The target is dynein light chain from Leotiomyceta.

Target sequence: MASEKSDTHKQEAQIKSADMSEEMQQEAIEVATMAMEQFTIEKDIAQYIKKEFDSRKGATWHCIVGRNFGSFVTHETKHFIYFYLGHCAILLFKTQ

Starting nanobody, numbered sequentially along the chain: EVQLVESGGGLVQAGGSLRLSCVASGITISDHLTAWYRQPPGNERDWVATIFGELILYADSVKGRFTVSRDNAKNTLYLQMNSLEPEDTATYYCWDEQSDIWGQGTLVTVSS

Folding the sequences together gives this model.
């Protein structure tokens, strides 16, 4: 019996949309990975990512984590990334 | 002190509608990212919807049935819930991102 085990903690990131440098996109994925290693509740994951970006990049960042998002209006978001990591949909963006 | 107070929950038959309210104090709700979450019996809190300025996002499970809105003059967040299903049964919470404060919750029970 072949049992396919990909038991690494590495999760595939699928970037859906972004308005930030590729370097910052990778940093968002890394921070989100760290958050998901520590927390399972969507709000806790979101708050970790937000607080980490506030600390590293200056205020003010916002993060939303869910399983799937519908369409959204992005004209109020600045410097944003929308991506999937594992089963989480993540929107991270900066405002003034 | 930041406070969020939900109301409007109750017992409703499947297919029915309810409107939840969340009155905020200590923050100006129009300046904040705020959200509705729900906790089904015996489960964790799940994200339902977020509003921040004109940005509005919904969980797929509620999209097309629920509408979030706010009244800035009353500093109140609303969740209009239509076409309710038994799986919508949960305690509904509003949440403010900046303060990380929850309301006390309001129970919605949807019977078949």

All structures and outcomes below are computed by a structural model, and none has been verified by measurement.

## Round 1: D100W

Asp100, in the binder's CDR3, forms a salt bridge with Lys43 on a target helix. With tryptophan in its place, the design is expected to be a much weaker binder and cannot be placed reliably on the target. The bulky, neutral ring probably fails to make up for the lost charge pair.

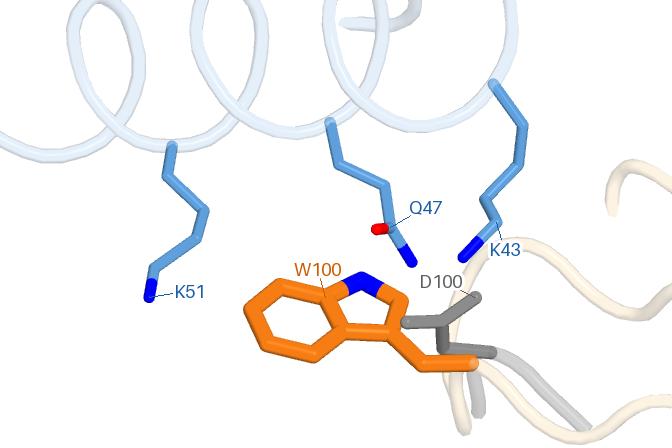
D100W near target Lys43, Gln47 and Lys51, with the old side chain gray, the new one orange and target residues blue. Each close-up shows one of several predicted models, with close polar atoms joined by dashes; some don't hold up in repeat predictions, and the text doesn't count them.

## Round 2: D100A

Alanine now replaces the same partner of target Lys43. A weaker binder is expected, again without a dependable binding mode. Since a small side chain also does harm, bulk alone seems unlikely to explain round 1.

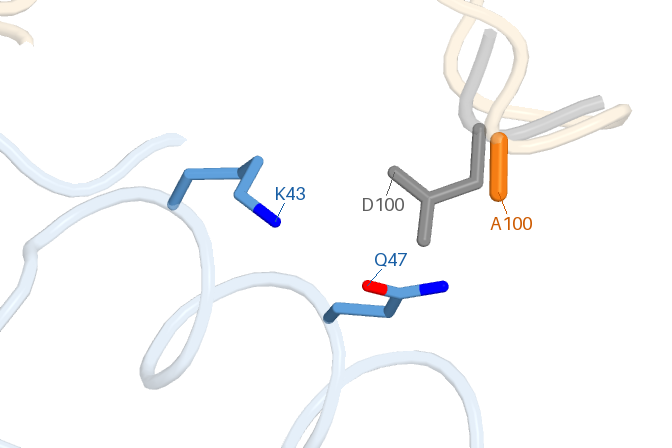
D100A beside target Lys43 and Gln47.

## Round 3: F52V + L57P + D100G

In CDR2, Phe52 rests against target His62, Phe93 and Thr95, and Leu57 against target Ile64, Phe69 and Phe72; Asp100 pairs with target Lys43. The combination is expected to bind much more weakly, and its position is uncertain. Reduced hydrophobic packing, a constrained backbone and the missing charge could all contribute.

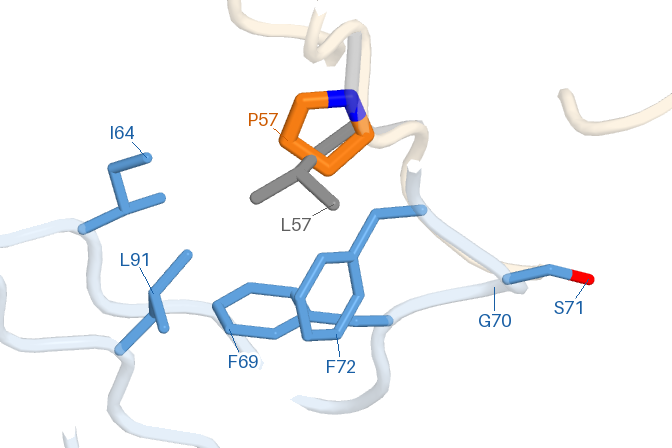
L57P, overlaid on the earlier design's pose, near target Ile64, Phe69 and Phe72.

## Round 4: D100H

Histidine takes over from Asp100 opposite target Lys43. This variant is expected to be a much weaker binder, with no trustworthy pose. Histidine is polar but not acidic, which suggests that the lysine needs a negative partner.

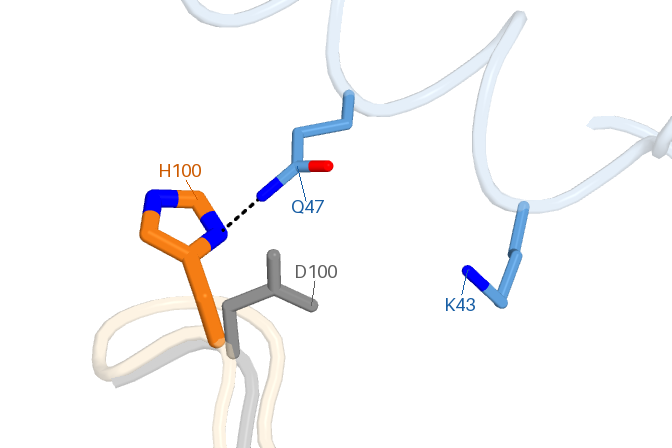
D100H beside target Lys43 and Gln47.

## Round 5: F52H

The binder's Phe52 covers His62, Phe93 and Thr95 on the target's strands. Histidine there gives what is expected to be a weaker binder, whose placement is unresolved. It keeps a ring, but its polarity may suit the surface around target Phe93 poorly.

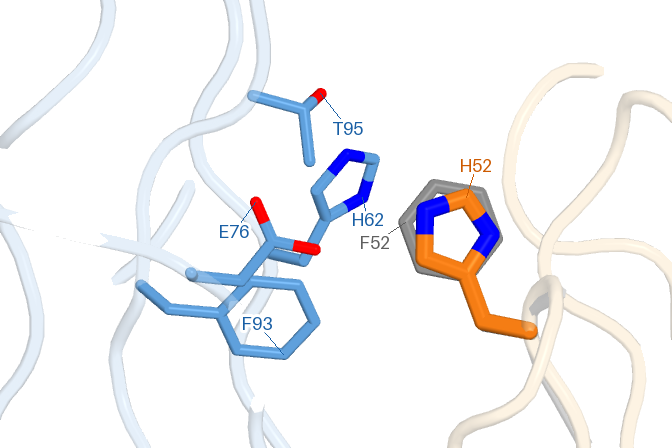
F52H among target His62, Phe93 and Thr95.

## Round 6: E97P

Glu97 of CDR3 lies against target Lys50 and His62, hydrogen bonds to that histidine, and has a backbone hydrogen bond to target Gln47. Much weaker binding is expected with proline, and no convincing complex emerges. Proline lacks both the carboxylate and a backbone NH, and may also distort the loop.

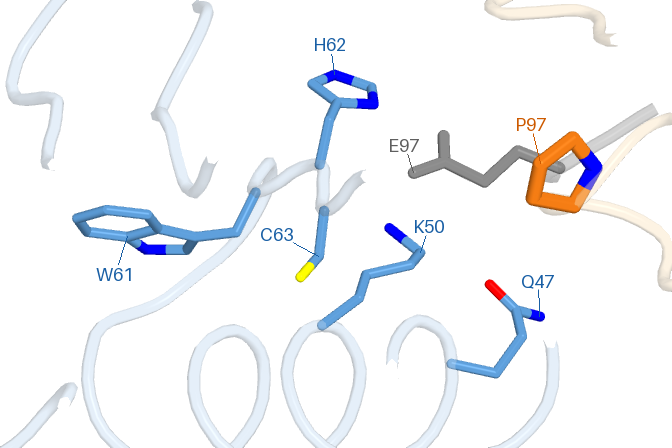
E97P, overlaid on the earlier design's pose, near target Gln47, Lys50 and His62.

## Round 7: F52L + E54K + A59Y

All three positions lie in CDR2. Phe52 contacts target His62, Phe93 and Thr95; Glu54 hydrogen bonds to target His75 but sits near the like-charged Glu76; Ala59 only grazes target Asn68. The variant is expected to be a stronger binder and becomes the best design so far, carrying all three edits forward.

Leu52 keeps the target's His62 and Phe93, Lys54 just brushes its Glu76, and Tyr59 lies against its Arg67 and Asn68. Binder Asp60 trades packing on Asn68 for a backbone hydrogen bond. Relieved repulsion and broader loop contact are plausible benefits, but this round cannot separate the edits.

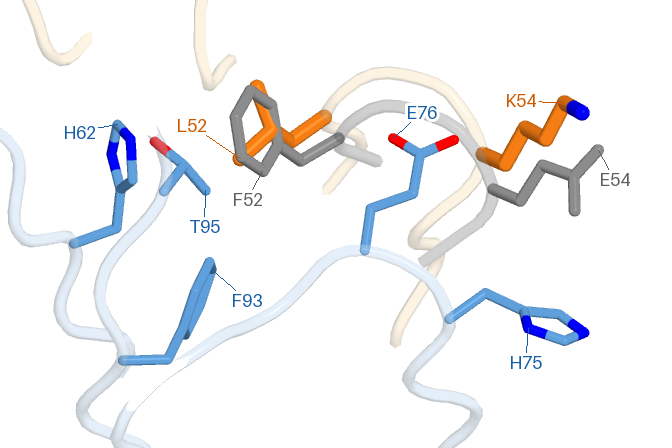
F52L and E54K near target His62, His75, Glu76 and Phe93.

## Round 8: E97R

In the best design so far, Glu97 still touches target Lys50 and hydrogen bonds to target His62. The arginine variant is expected to be a much weaker binder and finds no reliable pose. Its positive charge would probably be repelled by the lysine.

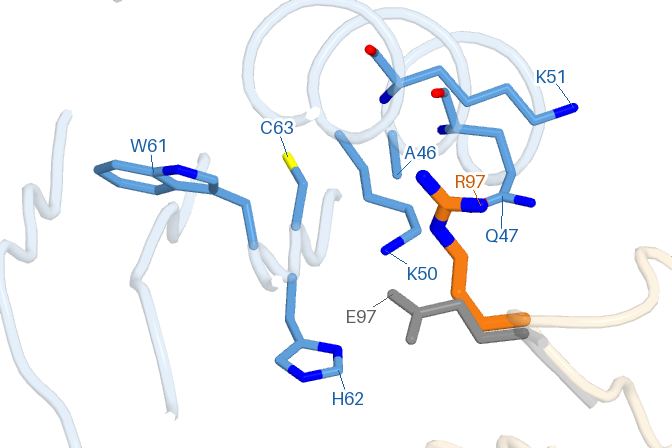
E97R, overlaid on the earlier design's pose, near target Lys50, Lys51 and His62.

## Round 9: L57N

The binder's Leu57 now nestles against target Ile64 and Phe72. Asparagine is expected to weaken binding greatly, leaving the arrangement of the complex in doubt. Although similar in size, its amide would be costly to bury among nonpolar side chains.

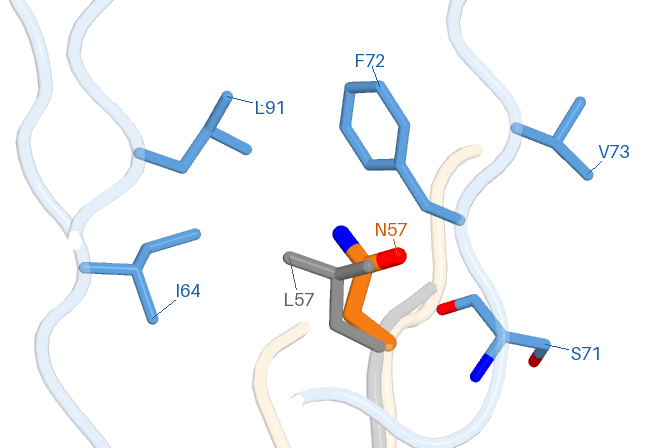
L57N, overlaid on the earlier design's pose, near target Ile64 and Phe72.

## Round 10: L55S + L57T + D100S

Leu55 of CDR2 touches target Phe93, Leu57 touches target Ile64 and Phe72, and Asp100 pairs with target Lys43. The expectation is a much weaker binder, with no settled position. Small hydroxyl-bearing residues probably sacrifice both hydrophobic packing and the salt bridge, though each edit's share is unknown.

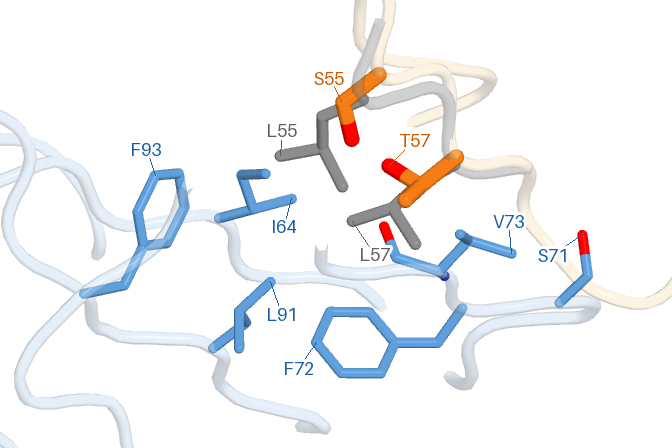
L57T and L55S, overlaid on the earlier design's pose, near target Ile64, Phe72 and Phe93.

## Round 11: T50L

Thr50, in CDR2, sits against target Ile64. With leucine, the design is expected to be a much weaker binder. Leu50 still meets Ile64, but binder Leu57 no longer does, and the backbone hydrogen bonds from binder Trp47 to target Glu42 and binder Tyr58 to target Gly70 disappear. The larger side chain may wedge the surfaces apart.

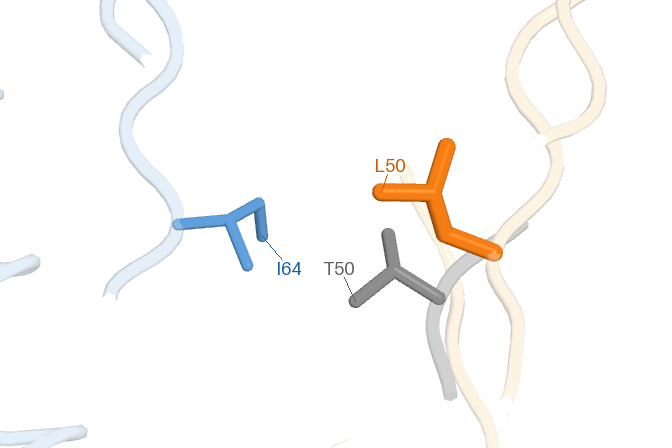
T50L beside target Ile64.

## Round 12: E97N

Asparagine replaces Glu97, the binder's contact with target Lys50 and His62. A much weaker binder is expected, and the model cannot position it with confidence. The shorter, neutral side chain may miss the histidine and offers the lysine no opposite charge.

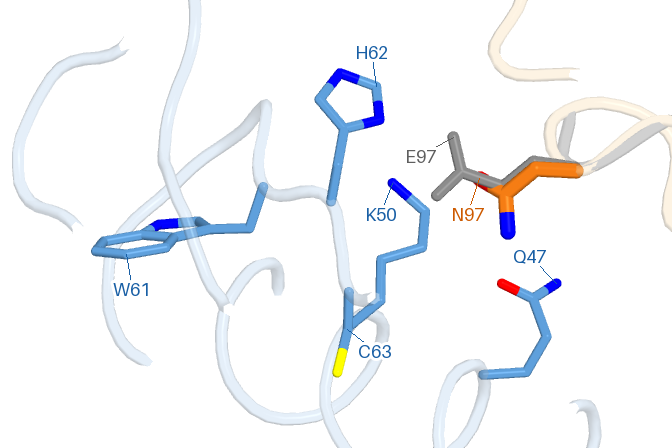
E97N, overlaid on the earlier design's pose, near target Lys50 and His62.

## Round 13: L52P

The binder's Leu52 leans on target His62 and Phe93. Proline here is expected to make a much weaker binder, lacking a credible pose. It probably reaches less of this surface and may reshape CDR2.

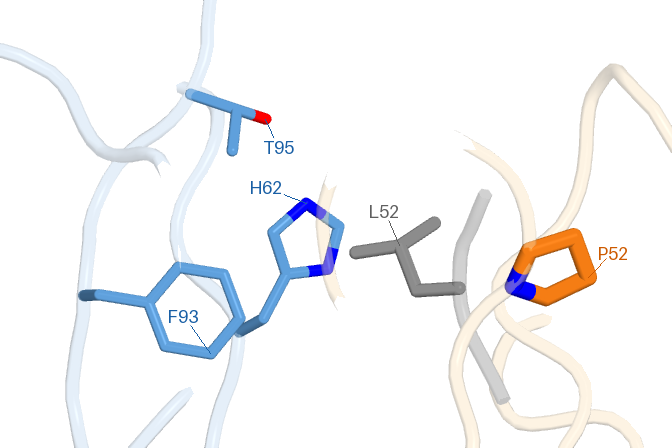
L52P near target His62, Phe93 and Thr95.

## Round 14: L55F

The binder's Leu55 makes contact with target Phe93. The phenylalanine variant is expected to be a stronger binder and is kept as the best design so far. Phe55 retains that contact and extends to target Ile64, Thr74 and Leu91, so its ring appears to fill a largely hydrophobic patch more completely.

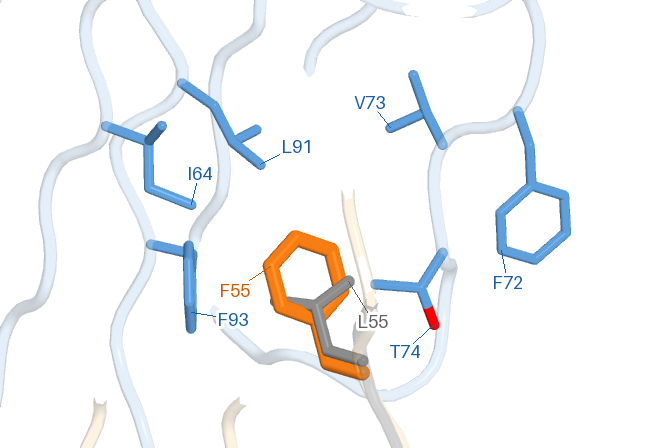
L55F among target Ile64, Thr74, Leu91 and Phe93.

## Round 15: E97Q

Glutamine preserves the length of Glu97, which touches target Lys50 and hydrogen bonds to target His62. The design is expected to be a much weaker binder.

Gln97 stays against Lys50 and hydrogen bonds to target Gln47 and the backbone of target Cys63, but leaves His62. Binder Lys63 gains a hydrogen bond to the backbone of target Ser71, and binder Asp100 meets Gln47. These gains do not explain the outcome; the lost charge and histidine contact probably matter more.

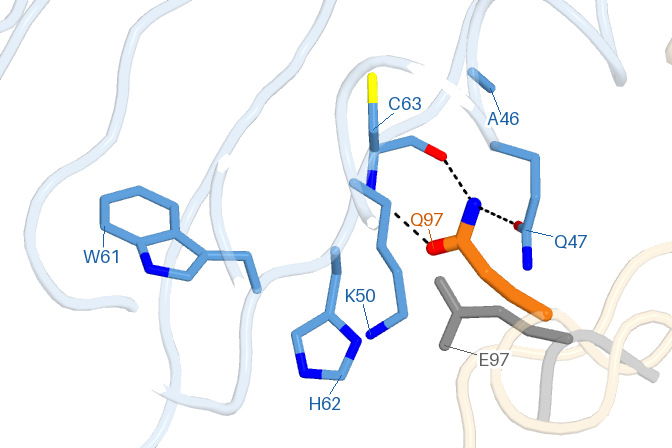
E97Q among target Gln47, Lys50, His62 and Cys63.

## Round 16: L57I

At this stage the binder's Leu57 rests on target Ile64 and Phe69. Isoleucine yields what is expected to be a stronger binder, and the edit joins the best design so far. Ile57 contacts Phe69 and Phe72 in the target's loop, while both it and binder Phe55 are clear of Ile64. Its branching may fit the loop better while preserving hydrophobicity, though the contacts alone do not settle this.

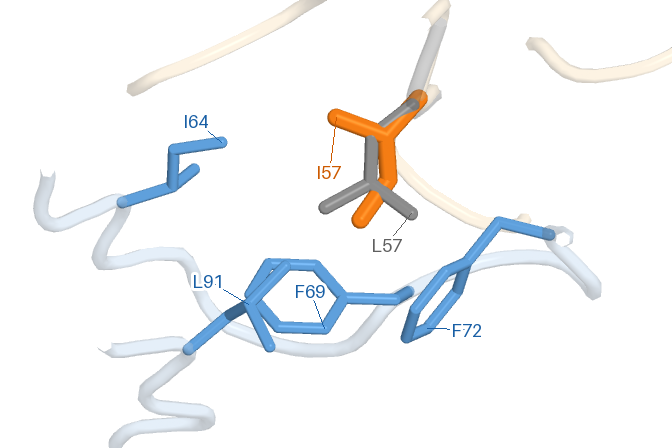
L57I near target Ile64, Phe69 and Phe72.

## Round 17: L52F

This edit restores the starting residue in place of Leu52, which touches target His62 and Phe93. The reversion is expected to be a much weaker binder. Phe52 keeps both contacts and regains target Thr95, so no loss of contact accounts for the result. Leucine is preferred in this background, perhaps because a second ring near binder Phe55 crowds the site.

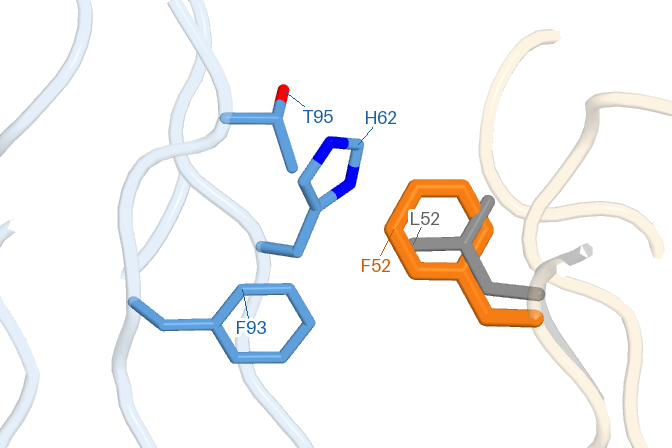
L52F among target His62, Phe93 and Thr95.

## What the target wants from a binder

The best design overall comes from round 16 and carries F52L + E54K + L55F + L57I + A59Y. It is expected to be a much stronger binder than the starting nanobody, and its interface is modelled with confidence.

Final sequence: EVQLVESGGGLVQAGGSLRLSCVASGITISDHLTAWYRQPPGNERDWVATILGKFIIYYDSVKGRFTVSRDNAKNTLYLQMNSLEPEDTATYYCWDEQSDIWGQGTLVTVSS

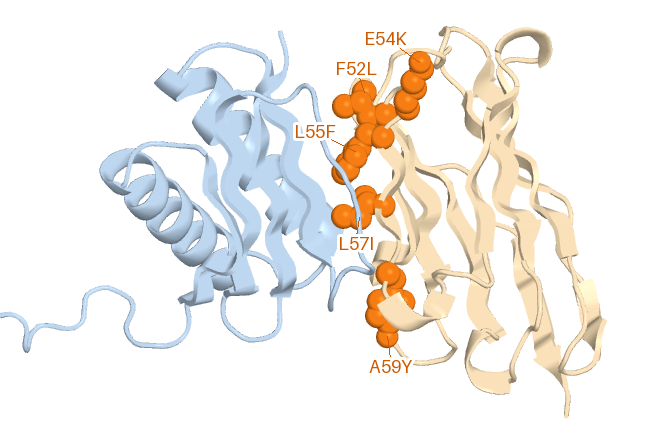
The final complex, with the target pale blue, the binder pale orange and side chains that differ from the start as orange spheres.

The predictions favor acidic CDR3 residues facing the target's helical lysines: Asp100 against Lys43, and Glu97 against Lys50 and the neighbouring strand's His62. Every replacement tried at either position is predicted to weaken binding.

In CDR2 they favor hydrophobic side chains of well-matched shape: Leu52 on target His62 and Phe93, Phe55 on target Phe72, Val73, Leu91 and Phe93, and Ile57 on target Phe69 and Phe72. Binder position 50 seems to need a compact residue such as threonine beside target Ile64, preserving the backbone hydrogen bonds of binder Trp47 and Tyr58. Binder Lys54, and Tyr59 against target Arg67 and Asn68, are supported only as part of a combined change.

The predictions argue against removing the CDR3 charges, placing polar residues on the hydrophobic patch, introducing proline at these contacts, or adding bulk at binder positions 50 and 52.